Researcher: The target is an Smr/MutS family protein from Oscillospiraceae, and the site is a patch of strands and adjoining loops. The binder is a helical minibinder of 92 residues.

Target sequence: MRFKREGPVAVVDLHGVYEREARMLLEGWLNQAPEEVQELRVIHGYQRGTVLRDMVREEFAHPRVAVVLPSLNPGETRLLLRNPGKEKRTGPQTHGKKRGR

Starting binder: SLRQLRRLREYLREQIAELREQIERASADGIEEVERNLDRAEGTGEEALDEIEEAAGDDENLRRRIASVREEYEEAIARLYAKLEERRRRLQ

How do they meet?

Modeller: The binder's first helix runs across target Leu69, Leu72 and Leu80, with salt bridges to target Glu39 and Arg78. Its second helix touches target Val67 and Pro70. All structures and binding changes here are computed predictions, not measurements.

Researcher: With the starting binder as the current lead, what does Leu8Ala + Leu19Lys do? These first-helix leucines rest on target Leu69 and Leu72, respectively.

Modeller: Predicted affinity decreases sharply, and the mutant has no reliable placement. Lost hydrophobic contact is a plausible cause, though either mutation could be responsible.

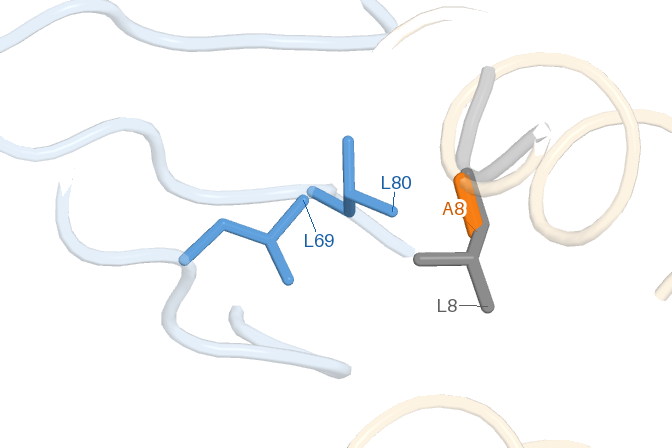
Leu8Ala is overlaid on the earlier pose near target Leu69 and Leu80, with the old side chain gray, the new one orange and target residues blue. These views use one predicted model apiece and draw its polar contacts as dashes; only those that persist from model to model count as bonds in the text.

Researcher: Binder Tyr11 touches target Leu69, Pro70 and Arg78 and hydrogen-bonds to the Pro70 backbone, while binder Gln15 meets target Leu72. What about Tyr11Ile + Gln15Thr?

Modeller: The calculation strongly disfavors it and leaves the pose uncertain. The smaller side chains may fit this surface poorly together, but their separate effects are unresolved.

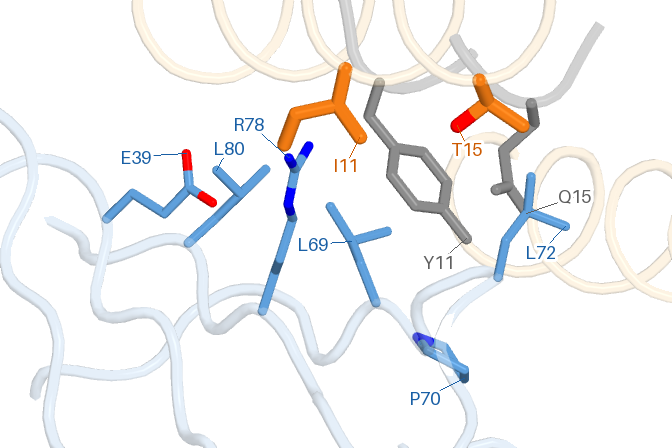
Tyr11Ile + Gln15Thr is shown with target Leu69, Pro70, Leu72 and Arg78.

Researcher: And Tyr11Asn + Ala48Gly? Besides that tyrosine, it changes a second-helix alanine that grazes target Val67 and Leu69.

Modeller: Predicted binding is greatly reduced, with no dependable pose. Polar asparagine may suit the leucine patch poorly, and glycine may loosen the helix.

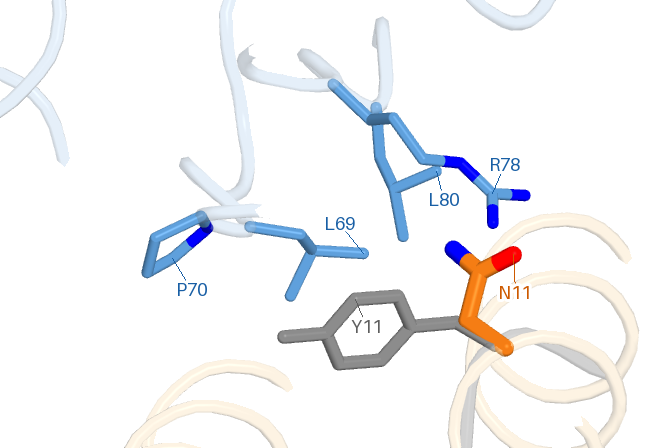
Tyr11Asn is overlaid on the earlier pose beside target Leu69, Pro70 and Arg78.

Researcher: Binder Arg3 lies against target Gln38 and hydrogen-bonds to Asn83, and binder Ile52 contacts target Val67. How does Arg3Tyr + Ile52Thr fare?

Modeller: The modelled interaction gets weaker. In a shifted pose, the tyrosine meets target Pro8 and Gln38, while the threonine scarcely reaches Val67. Binder Arg7 loses its contacts with target Pro8 and Gln38, which may contribute.

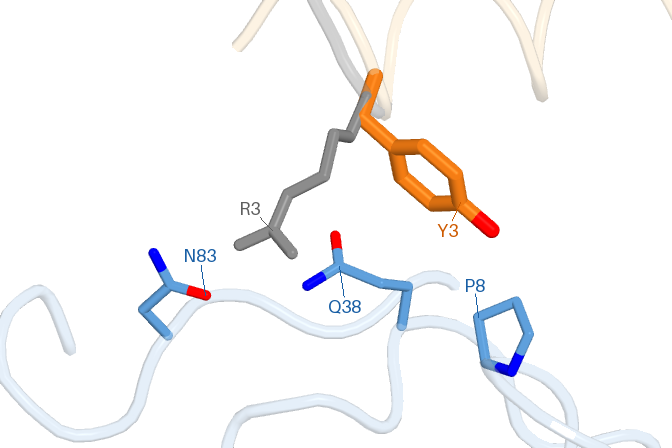
Arg3Tyr appears with target Pro8, Gln38 and Asn83.

Researcher: What about Glu54Arg, at a second-helix position without persistent target contact?

Modeller: Predicted binding is essentially unchanged. Arginine finds no lasting partner either, which probably explains why the charge reversal is tolerated.

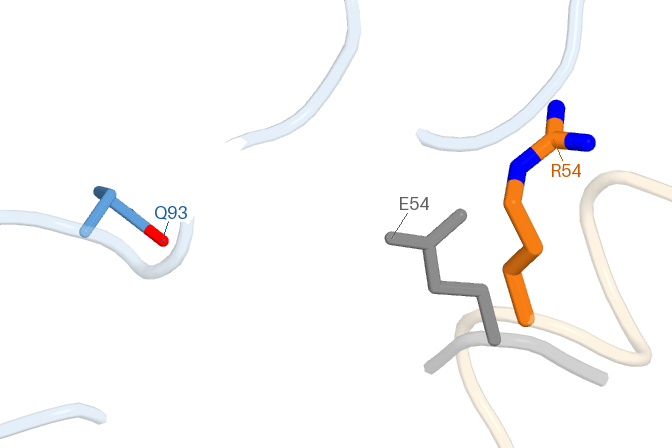
Glu54Arg is shown with target Gln93.

Researcher: On the same helix, Thr44 sits against target Pro70, and Glu51 brushes target Ala66, Val67 and Gln93. What follows from Thr44Asn + Glu51Asn?

Modeller: Predicted affinity decreases. The pose is too uncertain for contacts to explain this, though asparagine is generally a poor helix former.

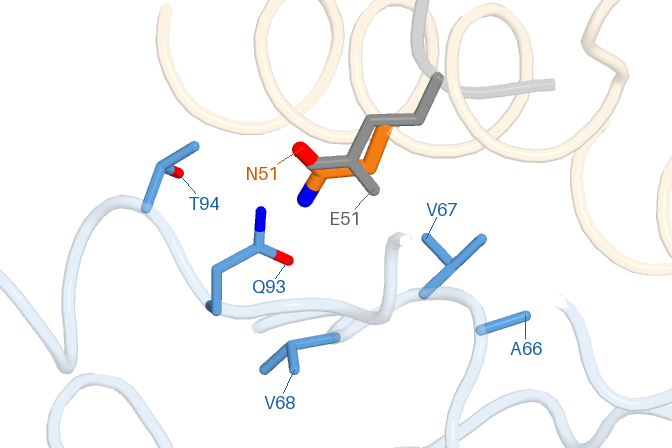
Glu51Asn appears with target Ala66, Val67 and Gln93.

Researcher: Binder Gln4 hydrogen-bonds to the backbone of target Leu81. What if it changes alongside the noncontacting Glu54, in Gln4His + Glu54Thr?

Modeller: This mutant is disfavored by the calculation and cannot be placed confidently. Histidine may fail to replace that bond, but its effect is not isolated.

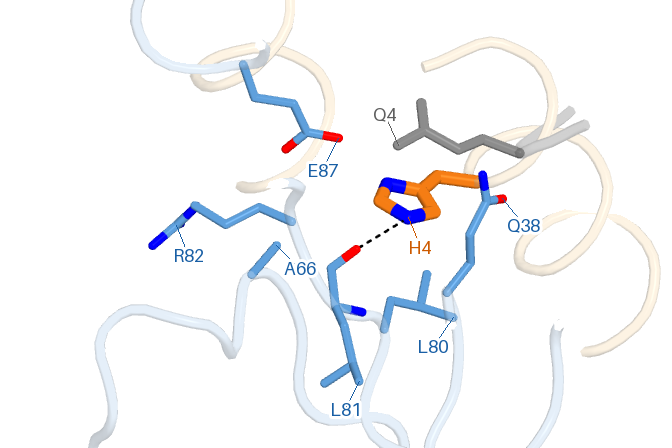
Gln4His is shown near target Ala66, Leu80 and Leu81.

Researcher: And Glu14Ala, where the first-helix glutamate forms a salt bridge with target Arg78?

Modeller: Predicted binding is reduced, and no clear pose emerges. Alanine cannot pair with arginine, so this lone mutation suggests that the bridge helps position the helix.

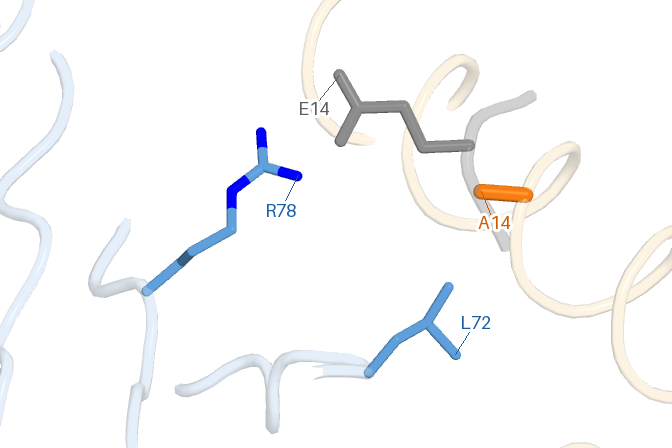
Glu14Ala appears with target Leu72 and Arg78.

Researcher: Gln4Val + Arg40Phe replaces the glutamine bonded to target Leu81 and a second-helix arginine with no stable target contact. What happens?

Modeller: Predicted affinity increases greatly, making this the current lead. The pose shifts, with valine against target Ala66 and Leu80 and phenylalanine against target Pro70. Binder Arg3 gains hydrogen bonds to the backbones of target Glu35 and Leu81, despite nearing positively charged Arg64. The nonpolar packing and new bonds may outweigh lost contacts with target Pro8 and Val67.

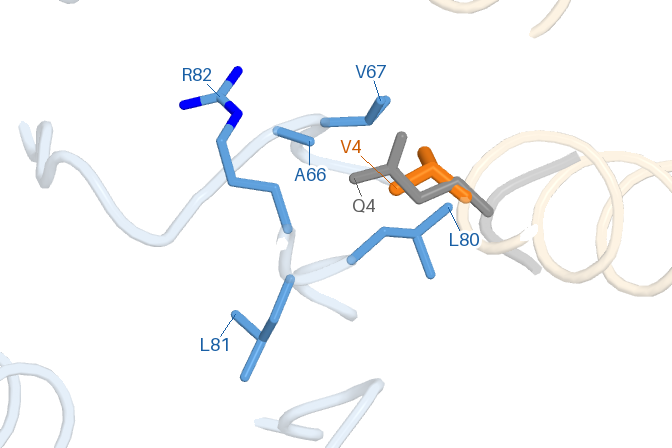
Gln4Val is shown among target Ala66, Leu80 and Leu81.

Researcher: Binder Arg7 now touches target Leu80, hydrogen-bonds to Gln38 and pairs with Glu39. Binder Gln15 still meets target Leu72. What does Arg7Tyr + Gln15Phe do?

Modeller: The modelled interaction gets much weaker. Tyrosine touches target Leu80 and hydrogen-bonds to Glu39, and phenylalanine keeps the Leu72 contact. Elsewhere, binder Arg3 loses target Glu35, and binder Leu8 loses target Leu69. Giving up the salt bridge may be costly, although the phenylalanine could also matter.

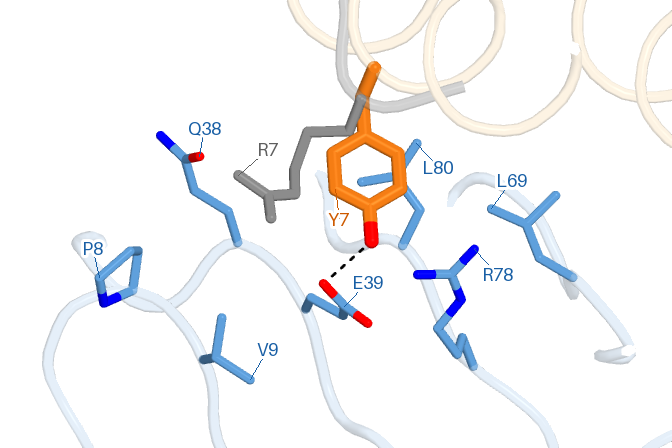
Arg7Tyr appears with target Gln38, Glu39 and Leu80.

Researcher: What about Phe40Asp, replacing the ring that rests on target Pro70?

Modeller: Predicted affinity stays about level, so the current lead keeps Phe40. Aspartate makes no lasting contact, while binder Ile52 regains target Val67. The ring seems dispensable here, pointing to Gln4Val as the main source of the earlier gain.

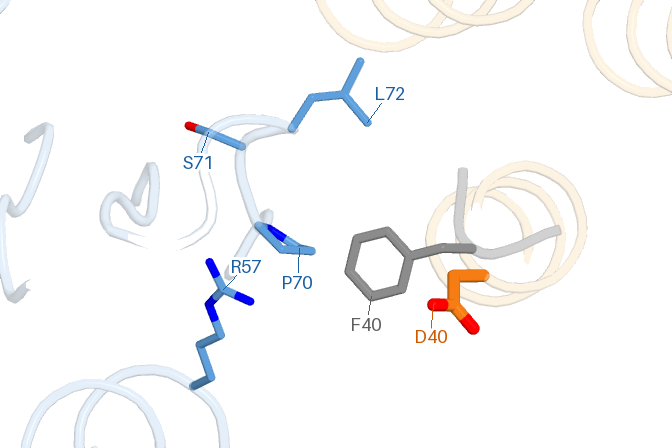
Phe40Asp is shown near target Pro70, Ser71 and Leu72.

Researcher: Binder Tyr11 still touches target Leu69 and Arg78 and bonds to the Pro70 backbone. How does Tyr11Ile fare alone?

Modeller: It is favored by the calculation and joins the current lead. Isoleucine nestles against target Leu69, Arg78 and Leu80. Binder Leu8 gains target Leu80, while binder Arg7 loses both that contact and target Gln38. Compact hydrophobic packing apparently compensates for the tyrosine's hydrogen bond. The earlier loss with this mutation may reflect Gln15Thr or the different starting pose.

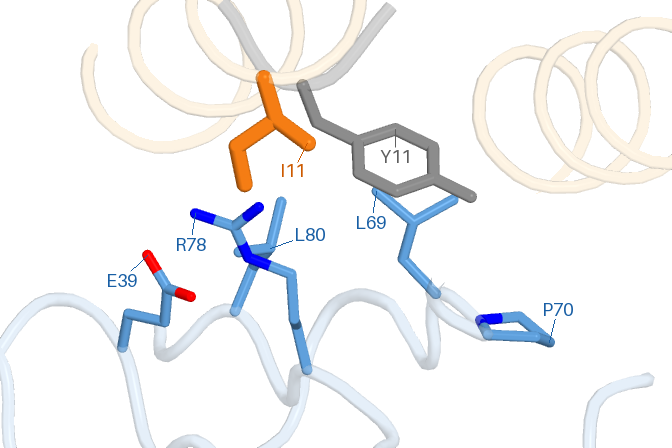
Tyr11Ile appears among target Leu69, Arg78 and Leu80.

Researcher: Binder Glu47, on the second helix, grazes target Lys98, and binder Asp58, in a loop, has no regular partner. What of Glu47Asp + Asp58Gly?

Modeller: Predicted binding is about unchanged, and neither mutation is kept. The new aspartate forms salt bridges with target Arg99 and Arg101. The contacts do not explain why no gain follows.

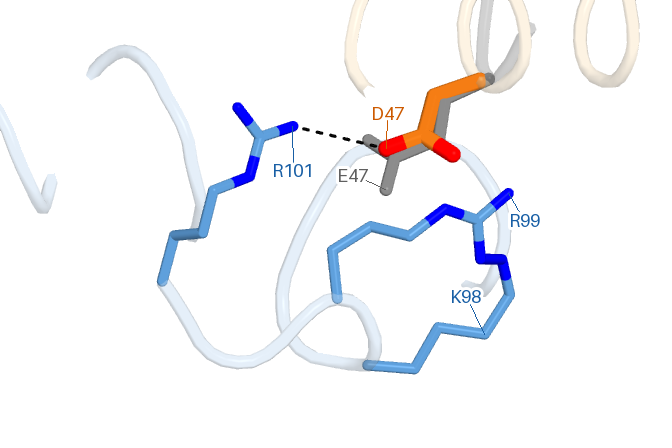
Glu47Asp is shown with target Lys98, Arg99 and Arg101.

Researcher: And Glu47Asp + Glu51Val? In the current lead, Glu51 hydrogen-bonds to the backbone of target Val68.

Modeller: The modelled interaction gets stronger, and both mutations carry forward. Aspartate contacts target Gly96 and Lys97, bonds to the Lys97 backbone and pairs with Arg99. Valine meets target Thr94, and binder Phe40 gains target Arg99. Together they may hold the target's basic tail better. Since Glu47Asp brings no gain alongside Asp58Gly, the valine or the combination probably matters.

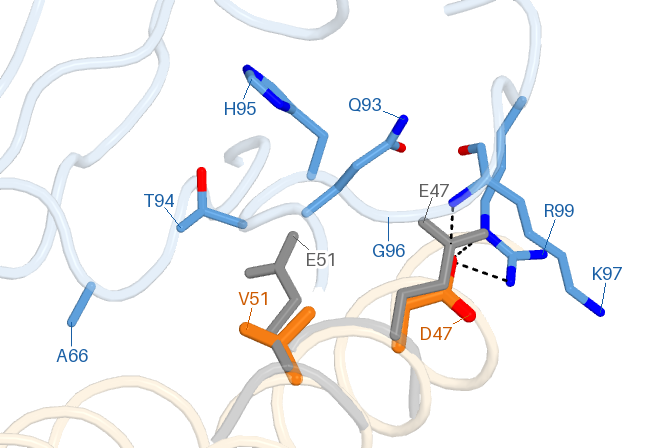
Glu47Asp + Glu51Val appears with target Thr94, Gly96, Lys97 and Arg99.

Researcher: Binder Leu8 lies on target Leu80, and binder Ala48 skims target Val67 and Leu69. What does Leu8Lys + Ala48Glu do?

Modeller: Predicted affinity decreases steeply, leaving no trustworthy pose. Both mutations aim charges at nonpolar surface, where shedding water is likely costly.

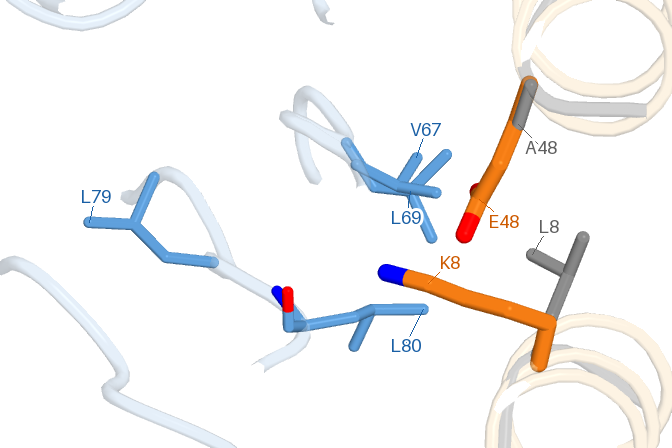
Leu8Lys + Ala48Glu is overlaid on the earlier pose near target Val67, Leu69 and Leu80.

Researcher: How about Gln15His + Thr44Tyr, at the positions touching target Leu72 and Pro70?

Modeller: The calculation heavily disfavors it. Histidine keeps target Leu72, and tyrosine spreads over target Leu69, Pro70 and Leu72. However, binder Asn37 loses target Arg101, and binder Phe40 and Gly43 lose target Arg99. The bulky tyrosine may displace the tail, though histidine could share responsibility.

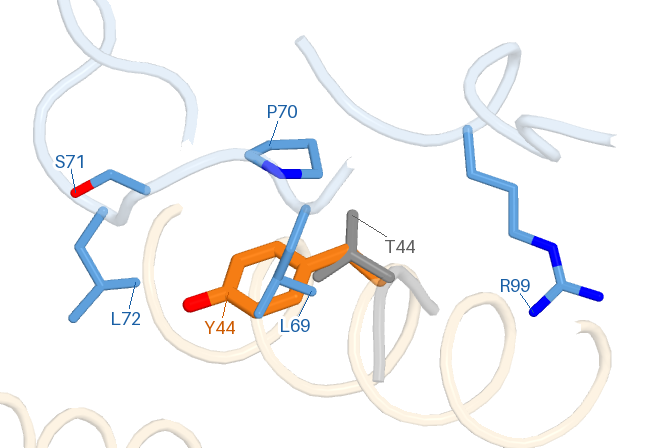
Thr44Tyr is shown with target Leu69, Pro70, Leu72 and Arg99.

Researcher: Binder Glu54 still lacks a steady partner on the target. What happens with Glu54Gln?

Modeller: Predicted binding hardly moves, and the current lead stands. Glutamine also stays unengaged, suggesting again that charge matters little here.

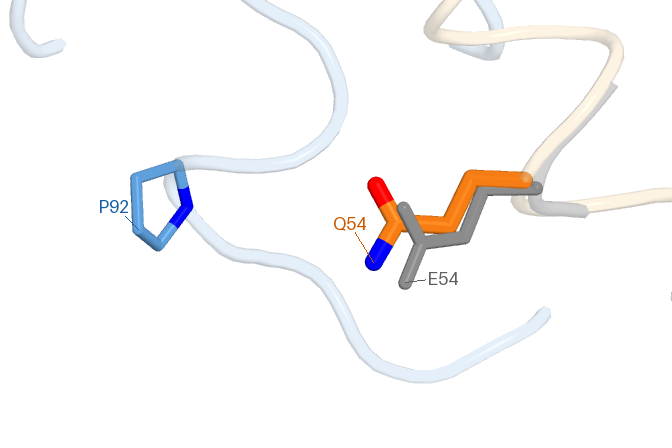
Glu54Gln appears with target Pro92.

Researcher: Binder Ile11 contacts target Leu69, Arg78 and Leu80, while Arg87, on the binder's third helix, has no sustained target contact. What about Ile11Ser + Arg87Lys?

Modeller: The modelled interaction gets weaker. Serine hydrogen-bonds to target Glu39 and Arg78, but the packing at that position disappears. Binder Val4 also loses target Leu80, and binder Gln15 loses target Leu72. The polar bonds probably cannot replace hydrophobic coverage.

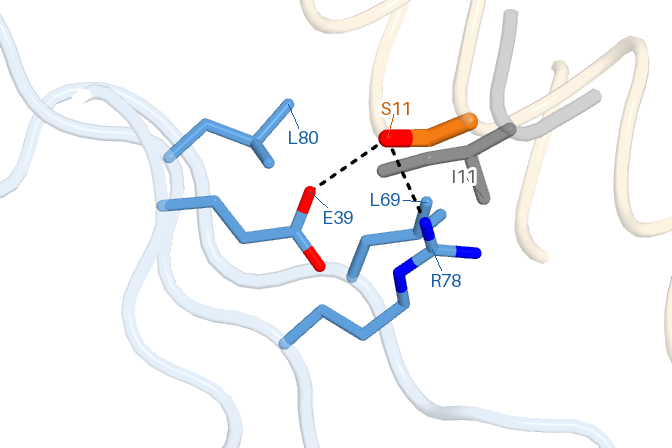
Ile11Ser is shown with target Glu39, Leu69, Arg78 and Leu80.

Researcher: Which design comes out best overall?

Modeller: The one carrying Gln4Val + Tyr11Ile + Arg40Phe + Glu47Asp + Glu51Val. Its predicted binding is greatly improved over the start, and its interface is confidently modelled.

Final binder: SLRVLRRLREILREQIAELREQIERASADGIEEVERNLDFAEGTGEDALDVIEEAAGDDENLRRRIASVREEYEEAIARLYAKLEERRRRLQ

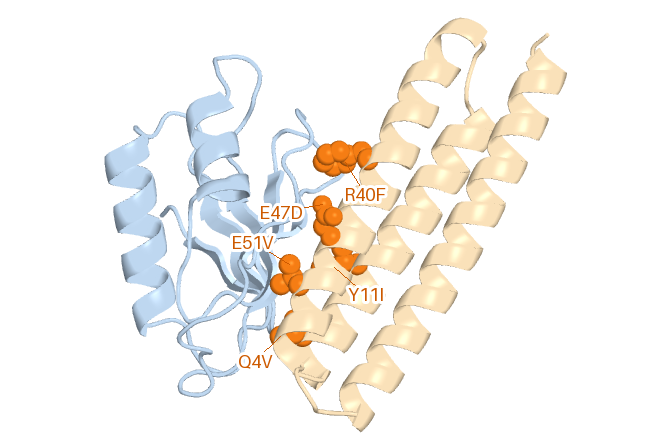
The final complex shows the target in pale blue and the binder in pale orange, with side chains that differ from the start as orange spheres.

Researcher: What does this target want from a binder?

Modeller: The predictions favor aliphatic side chains on the binder's first helix, with Val4, Leu8 and Ile11 covering the patch around target Ala66, Leu69 and Leu80. Charged residues border it: binder Arg3 bonds to the target backbone, and binder Arg7 and Glu14 pair with target Glu39 and Arg78. Binder Gln15, Glu18 and Leu19 cover target Leu72.

On the second helix, the calculation favors Asp47 together with Val51 against the target's tail, keeping compact Thr44 and Ala48. Binder positions 40 and 54 tolerate the substitutions tried.

The predictions argue against removing the charge of binder Glu14. Less certainly, because the evidence comes from paired mutations, they disfavor small polar residues at binder position 11, charges at 8 and 48, and tyrosine at 3, 7 or 44.